The target was a flagellar hook-length control protein-like C-terminal domain-containing protein from an unclassified Marinobacter, possibly a single domain of it: MPAENRVLDLSSDEVALMGRLGIAEARIREILAAEVDSTSEPKSEAPSPHPSGLSATEREILRRGGARGLDEPPAVHRRRQRENLEALIQACRALIQTAHDTATVASRLRLSQASVVNQAHQAPPQLSAFELSSGALHFPAWQFTETGTIPHLSDLLTVAGATLPQLVLTRFMVTPHLDLDVGNGRLSPRDWLVRGLNPEPVLEAVRAIVDE

The starting design was a 75-residue minibinder: MSINELYQYYLGFSPENGEKDVIYIKYIILQLIKEKEKKDSLLAILLIIKLLKKEYPKEYKKIFNKLEKKVKKKL

The binder's first helix lay against the target's Gly65 to Leu70 stretch, and its third helix covered the neighbouring Leu54 to Gly65 segment. Its second helix ran from target Leu21, past Val168 and Phe172, to Asp179 and the C-terminal residues around Ile209. All structures and outcomes here were computed rather than measured, so every effect on binding is a prediction. Each round modified the reference, meaning the best design up to that point.

## Round 1: positions 4 and 17

The first substitutions in the binder were asparagine 4 to aspartate and asparagine 17 to glycine. Asn4 had rested against target Ala67 and Arg68, hydrogen-bonding to the latter's backbone, while Asn17, in a loop, had grazed target Gly22.

The pair was expected to strengthen the complex, and it became the reference. Both positions kept their contacts, and binder Gln8 lost a hydrogen bond. Aspartate may have suited the nearby target arginines, but the contacts did not explain the gain.

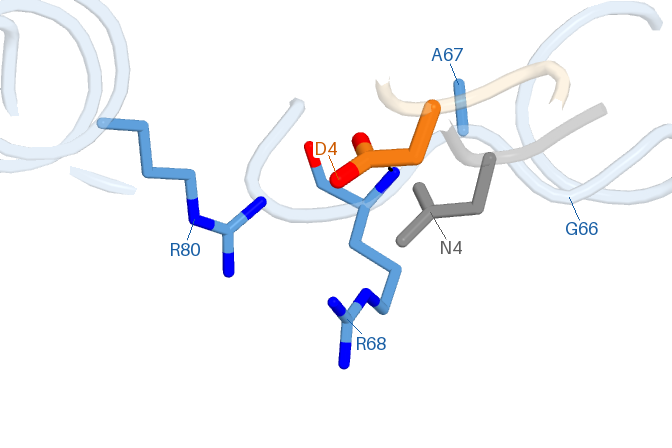
Asparagine 4 to aspartate, with the old side chain gray, the new one orange, and target residues including Ala67, Arg68 and Arg80 blue. Here and below, any dashes link polar atoms that lie close in one sampled model; the text follows the consensus of the predictions, so the two can differ.

## Round 2: positions 10, 26 and 31

This round changed tyrosine 10 to leucine, lysine 26 to histidine and glutamine 31 to tyrosine. Tyr10 had touched target Pro49. On helix 2, Lys26 had hydrogen-bonded to the target backbone at Ala208, Ile209 and Asp211, and Gln31 had skimmed target Phe172 and His177.

The takeaway was that predicted binding deteriorated sharply. The binder shifted, Leu10 found no stable partner, and Tyr31 made only marginal contact. His26 stayed against target Ile209 without the hydrogen bonds, perhaps because it was shorter and mostly uncharged.

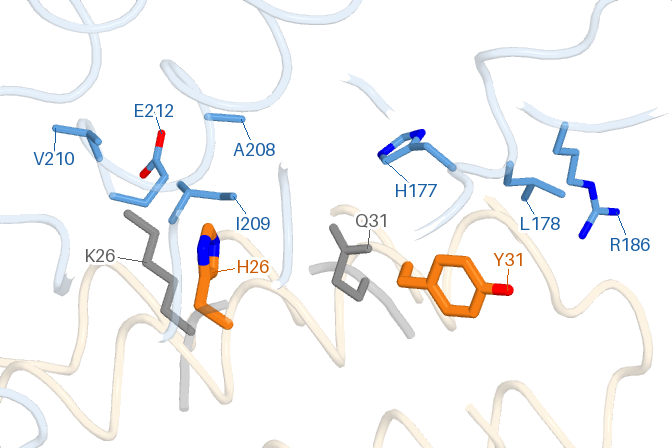
Lysine 26 to histidine and glutamine 31 to tyrosine, with target Leu178, Arg186, Ile209 and Glu212.

## Round 3: positions 3, 26 and 27

Isoleucine 3 to serine and tyrosine 27 to valine accompanied lysine 26 to histidine. Ile3 had covered target Gly65, and Tyr27 had lain across target Val168, Phe172 and Ile209, beside the lysine's hydrogen bonds.

The combination was a large predicted loss for binding. The binder moved, and although Ser3 hydrogen-bonded to the target's Gly65 backbone, His26 hardly reached the target and Val27 made no consistent contact. Valine was probably too small for that hydrophobic patch, though its effect was not isolated.

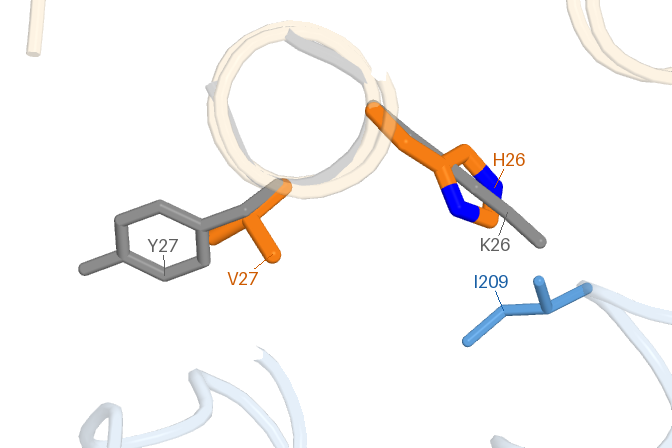
Tyrosine 27 to valine and lysine 26 to histidine near target Ile209, with the old binder overlaid on the new pose.

## Round 4: positions 21 and 55

Next came aspartate 21 to threonine in helix 2 and glutamate 55 to aspartate in helix 3. The old residues had touched target Gly22 and Pro49, respectively.

For this variant, binding was expected to be stronger than the reference's, and both substitutions were carried forward. Thr21 hydrogen-bonded to the backbone of target Leu21, while Asp55 had no regular partner. Elsewhere, binder Glu5 gained a salt bridge to target Arg171. These polar links may have outweighed the packing lost around target Pro49.

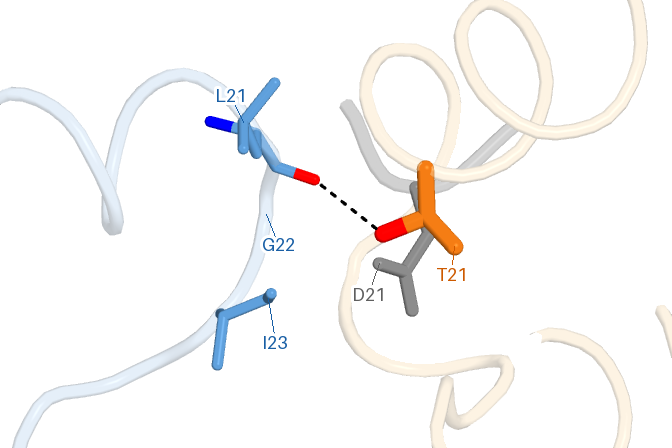
Aspartate 21 to threonine, with target Leu21, Gly22 and Ile23.

## Round 5: positions 7 and 26

Tyrosine 7 to phenylalanine was paired with lysine 26 to glutamate. Tyr7, on helix 1, had nestled among target Leu62, Ala67 and Leu70. Lys26 had bonded to the target backbone at Ala208, Ile209 and Glu212.

Modelled binding with this pair worsened greatly. Phe7 kept the tyrosine's partners and added target Leu54, but Glu26 made only glancing contact. Glutamate was the likelier cause, since a carboxylate cannot donate hydrogen bonds to backbone carbonyls.

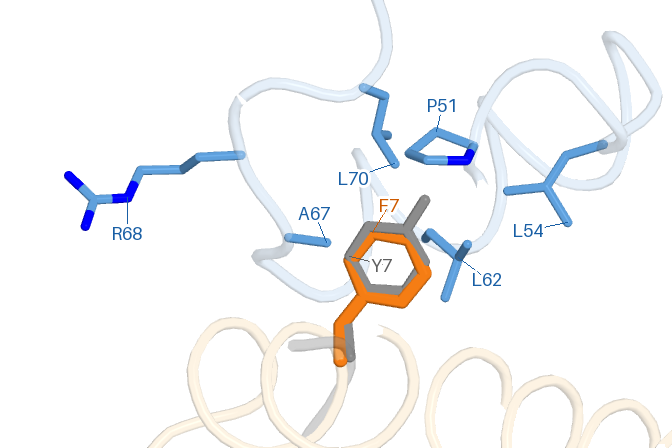
Tyrosine 7 to phenylalanine, with target Leu54, Leu62, Ala67 and Leu70.

## Round 6: positions 4, 7 and 8

Helix 1 received aspartate 4 to tyrosine, tyrosine 7 to phenylalanine and glutamine 8 to asparagine. Asp4 had bonded to the target's Arg68 backbone and formed a salt bridge with its Arg80. Tyr7 had occupied the target's Leu62 patch, and Gln8 had touched target Asn84.

Against the target, this form was predicted to perform far worse than the reference. Tyr4 kept the packing but lost both polar links, a plausible source of the decline. Phe7 now met target Pro51 and Leu70, and Asn8 met target Arg80.

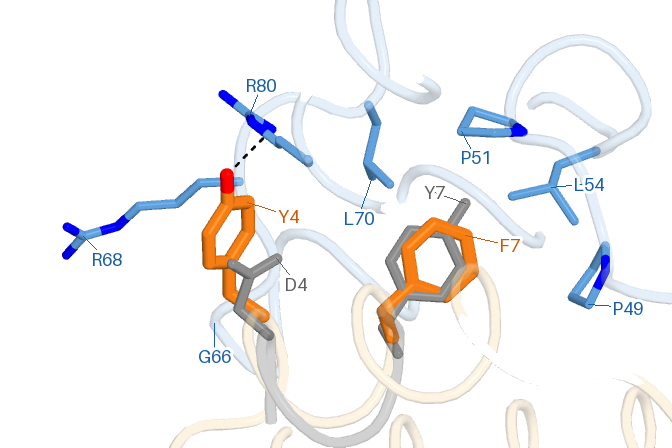
Aspartate 4 to tyrosine and tyrosine 7 to phenylalanine, with target Pro51, Arg68, Leu70 and Arg80.

## Round 7: positions 26 and 43

The substitutions were lysine 26 to glutamine and leucine 43 to alanine. Lys26 had held the target's C-terminal backbone, whereas Leu43, on helix 3, had only brushed target Ile61.

These changes were expected to weaken the complex severely. Ala43 remained peripheral, and Gln26 kept a hydrogen bond only to target Ile209. A neutral amide was probably a poor replacement for lysine's charged amino group.

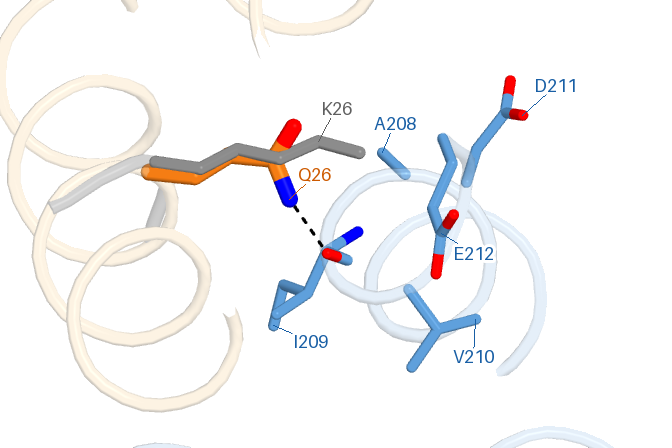
Lysine 26 to glutamine, with target Ala208 through Glu212.

## Round 8: positions 3 and 30

Isoleucine 3 to methionine came with leucine 30 to alanine. Ile3 had lain over target Gly65 and Gly66, and Leu30, on helix 2, against target Ala208 and Ile209.

The upshot was that computed binding deteriorated steeply. Met3 preserved the glycine contacts, while Ala30 no longer reliably reached the target. Lost hydrophobic packing at position 30 seemed the more likely explanation.

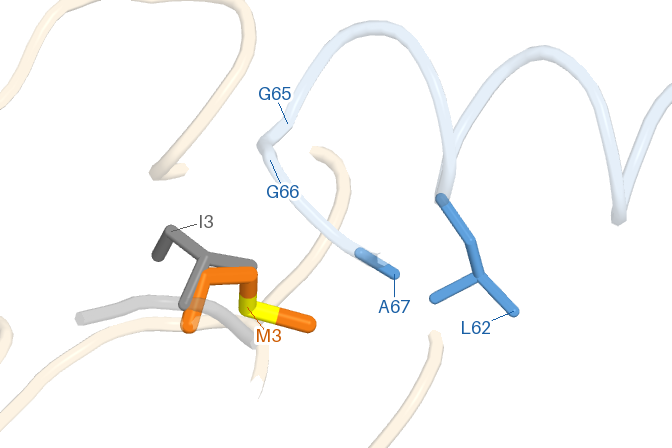
Isoleucine 3 to methionine, with target Leu62, Gly65, Gly66 and Ala67.

## Round 9: positions 1, 13 and 44

This round combined methionine 1 to arginine, phenylalanine 13 to leucine and alanine 44 to phenylalanine. Met1 had grazed target Arg171, and the loop residue Phe13 had contacted target Ile23 and Leu88. Ala44, on helix 3, had sat against target Leu62 and Gly65.

The set was a heavy loss for predicted binding. The binder could not be placed with confidence, so no new contacts could be assigned. Crowding at position 44 was one possible cause.

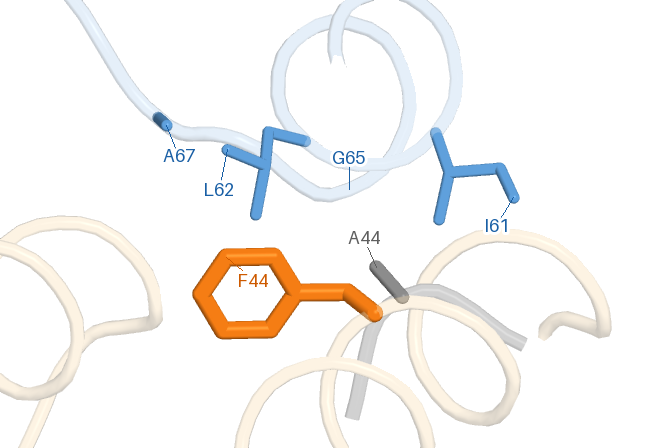
Alanine 44 to phenylalanine, with target Ile61, Leu62, Gly65 and Ala67.

## Round 10: positions 13 and 26

Phenylalanine 13 to isoleucine was joined by lysine 26 to asparagine. Phe13 had leaned on target Ile23 and Leu88, and Lys26 had engaged target Ala208, Ile209 and Glu212.

For this variant, binding was expected to be weaker than the reference's. Ile13 lacked a stable contact, and Asn26 kept the bonds to target Ala208 and Ile209 but lost Glu212. Either loss could have mattered, perhaps softened by a new salt bridge from binder Lys66 to target Asp211.

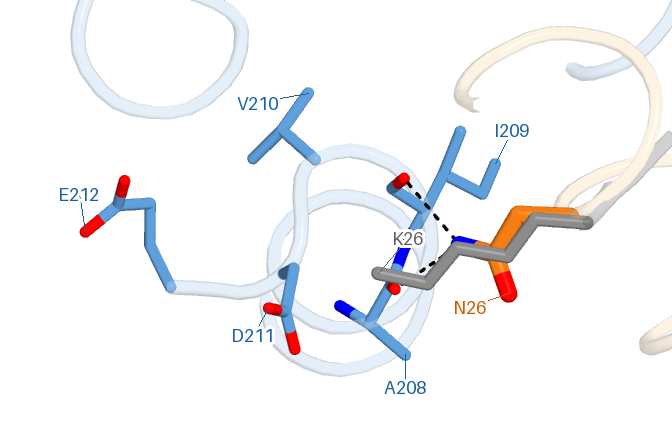
Lysine 26 to asparagine, with target Ala208 through Glu212.

## Round 11: positions 7 and 20

Here the changes were tyrosine 7 to isoleucine and lysine 20 to tryptophan. Tyr7 had spanned target Leu62, Ala67 and Leu70, while Lys20, on helix 2, had lain along target Arg20 and Leu21.

Predicted binding with these substitutions worsened markedly. Trp20 added target Pro165 to the lysine's contacts, but Ile7 retained only target Leu62. This suggested that the patch needed the reach of an aromatic ring.

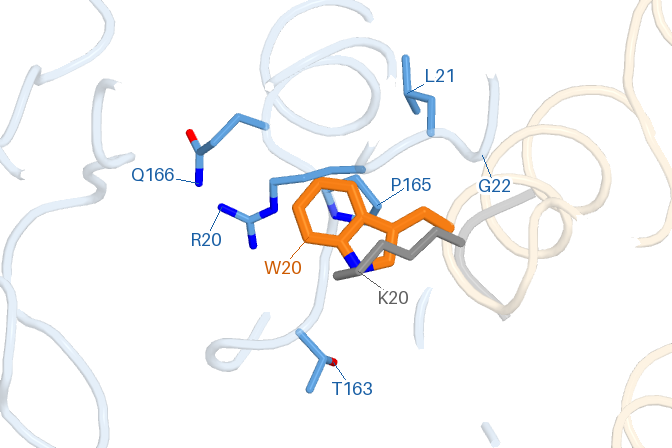
Lysine 20 to tryptophan, with target Arg20, Leu21 and Pro165.

## Round 12: positions 3, 11 and 12

Helix 1 took isoleucine 3 to valine, leucine 11 to glutamate and glycine 12 to leucine. Ile3 had covered target Gly65 and Gly66, Leu11 had touched target Pro49, and Gly12 had scarcely reached target Arg27 and Gln81.

Against the target, this form was modelled to perform better than the reference, and replaced it. Val3 kept target Gly65 and Glu11 made only faint contacts, but Leu12 settled against target Ile23 and Leu85. The binder backbone at Tyr10 and Phe13 also gained hydrogen bonds to target His50. Leucine plausibly filled a hydrophobic gap and steadied the helix, although no substitution was tested alone.

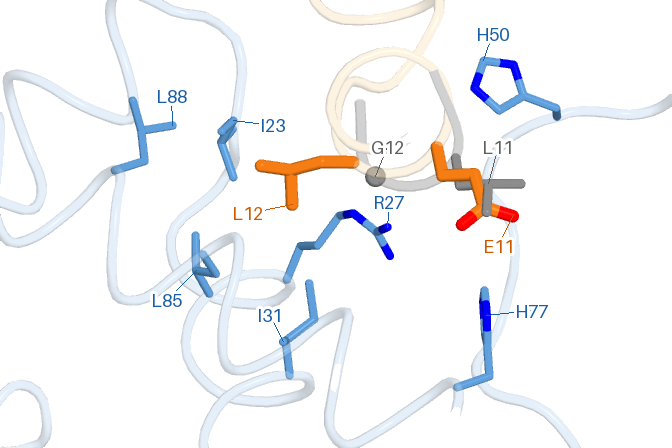
Leucine 11 to glutamate and glycine 12 to leucine, with target Ile23, Arg27, His50 and Leu85.

## Round 13: positions 14 and 40

Serine 14 to glycine was combined with aspartate 40 to glutamate. Ser14, in a loop, had skimmed target Pro49, and Asp40, on helix 3, had formed a salt bridge with target Arg64.

The pair was expected to leave the complex about as strong as before, and was not kept. Gly14 stayed marginal, and Glu40 touched target Arg64 without the salt bridge. Gains and losses elsewhere may have cancelled out.

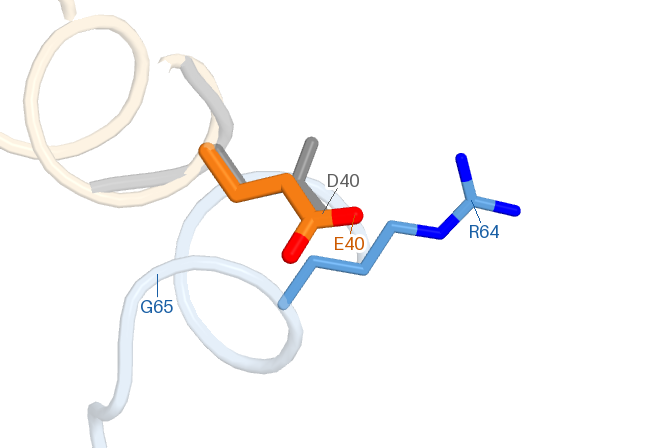
Aspartate 40 to glutamate, with target Arg64 and Gly65.

## Round 14: positions 40 and 43

Aspartate 40 to glutamate returned, this time with leucine 43 to glutamate. Asp40 had paired with target Arg64, and Leu43 had lain at the edge of target Ile61.

The takeaway was that predicted binding held roughly steady, so the reference stayed. Glu40 again made contact without a salt bridge, and Glu43 remained on the fringe. Neither the bridge nor the leucine appeared essential.

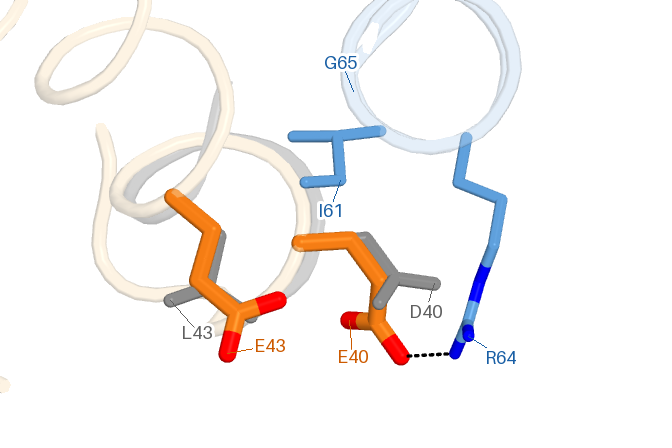
Aspartate 40 to glutamate and leucine 43 to glutamate, with target Ile61, Arg64 and Gly65.

## Round 15: positions 34 and 44

Lysine 34 to alanine accompanied alanine 44 to phenylalanine. Lys34, on helix 2, had touched target His177 and formed a salt bridge with target Asp179. Ala44 had fitted against target Leu62 and Gly65.

This was a large computed loss for binding. Ala34 lost the salt bridge and only brushed target Leu178. Phe44 kept the alanine's partners, but binder Ile48 lost contact with target Leu62. The missing charge, the added bulk or both could have been responsible.

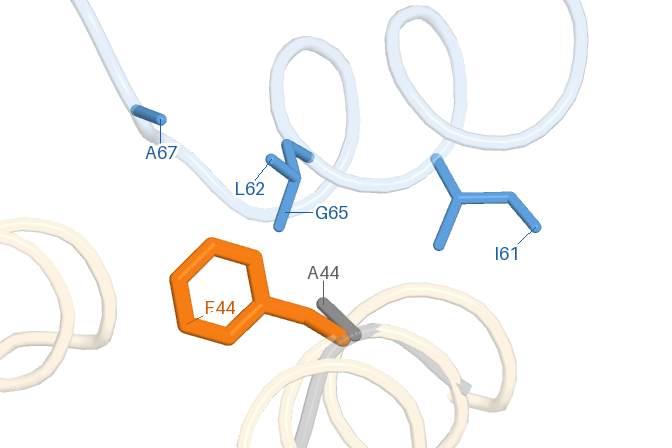
Alanine 44 to phenylalanine, beside target Ile61, Leu62 and Gly65.

## The resulting design

The best design overall came from round 12: MSVDELYQYYELFSPEGGEKTVIYIKYIILQLIKEKEKKDSLLAILLIIKLLKKDYPKEYKKIFNKLEKKVKKKL

It was predicted to bind far better than the starting design, and carried Val3, Asp4, Glu11, Leu12, Gly17, Thr21 and Asp55. In its confidently modelled interface, Asp55 had also found hydrogen bonds to target His50 and Ser52.

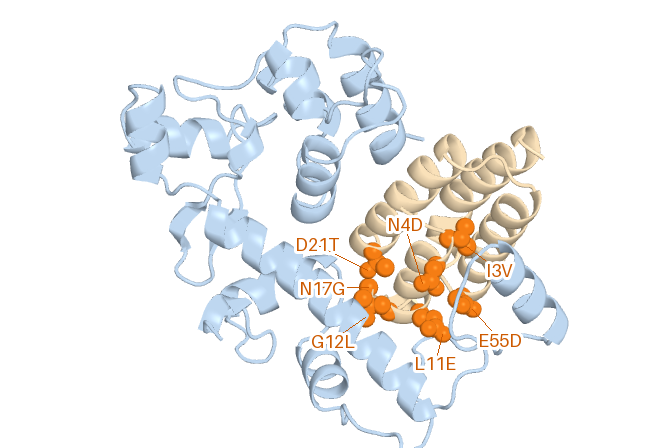
The whole final complex, with the target pale blue, the binder pale orange, and side chains that differ from the start as orange spheres.

Because substitutions always came in groups, preferences at single positions remained inferences. On binder helix 2, the predictions most consistently favored lysine at 26, donating hydrogen bonds to the target's C-terminal backbone. Every variant with histidine, glutamate, glutamine or asparagine there fared worse. They also favored an aromatic ring at 27 and a sizeable hydrophobic residue at 30 around target Ile209, a positive charge at 34 facing target Asp179, and a small hydrogen-bonding residue at 21.

On binder helix 1, the predictions favored a carboxylate at 4 near target Arg68 and Arg80, an aromatic ring at 7 over target Leu62 and Leu70, and leucine at 12 against target Ile23 and Leu85. On helix 3, they favored a small residue at 44, opposite target Gly65, and tolerated glutamate at 40 and 43. The changes they argued against were replacing Lys26, shrinking residues 7, 27 or 30, removing the charges at 4 or 34, and adding bulk at 44.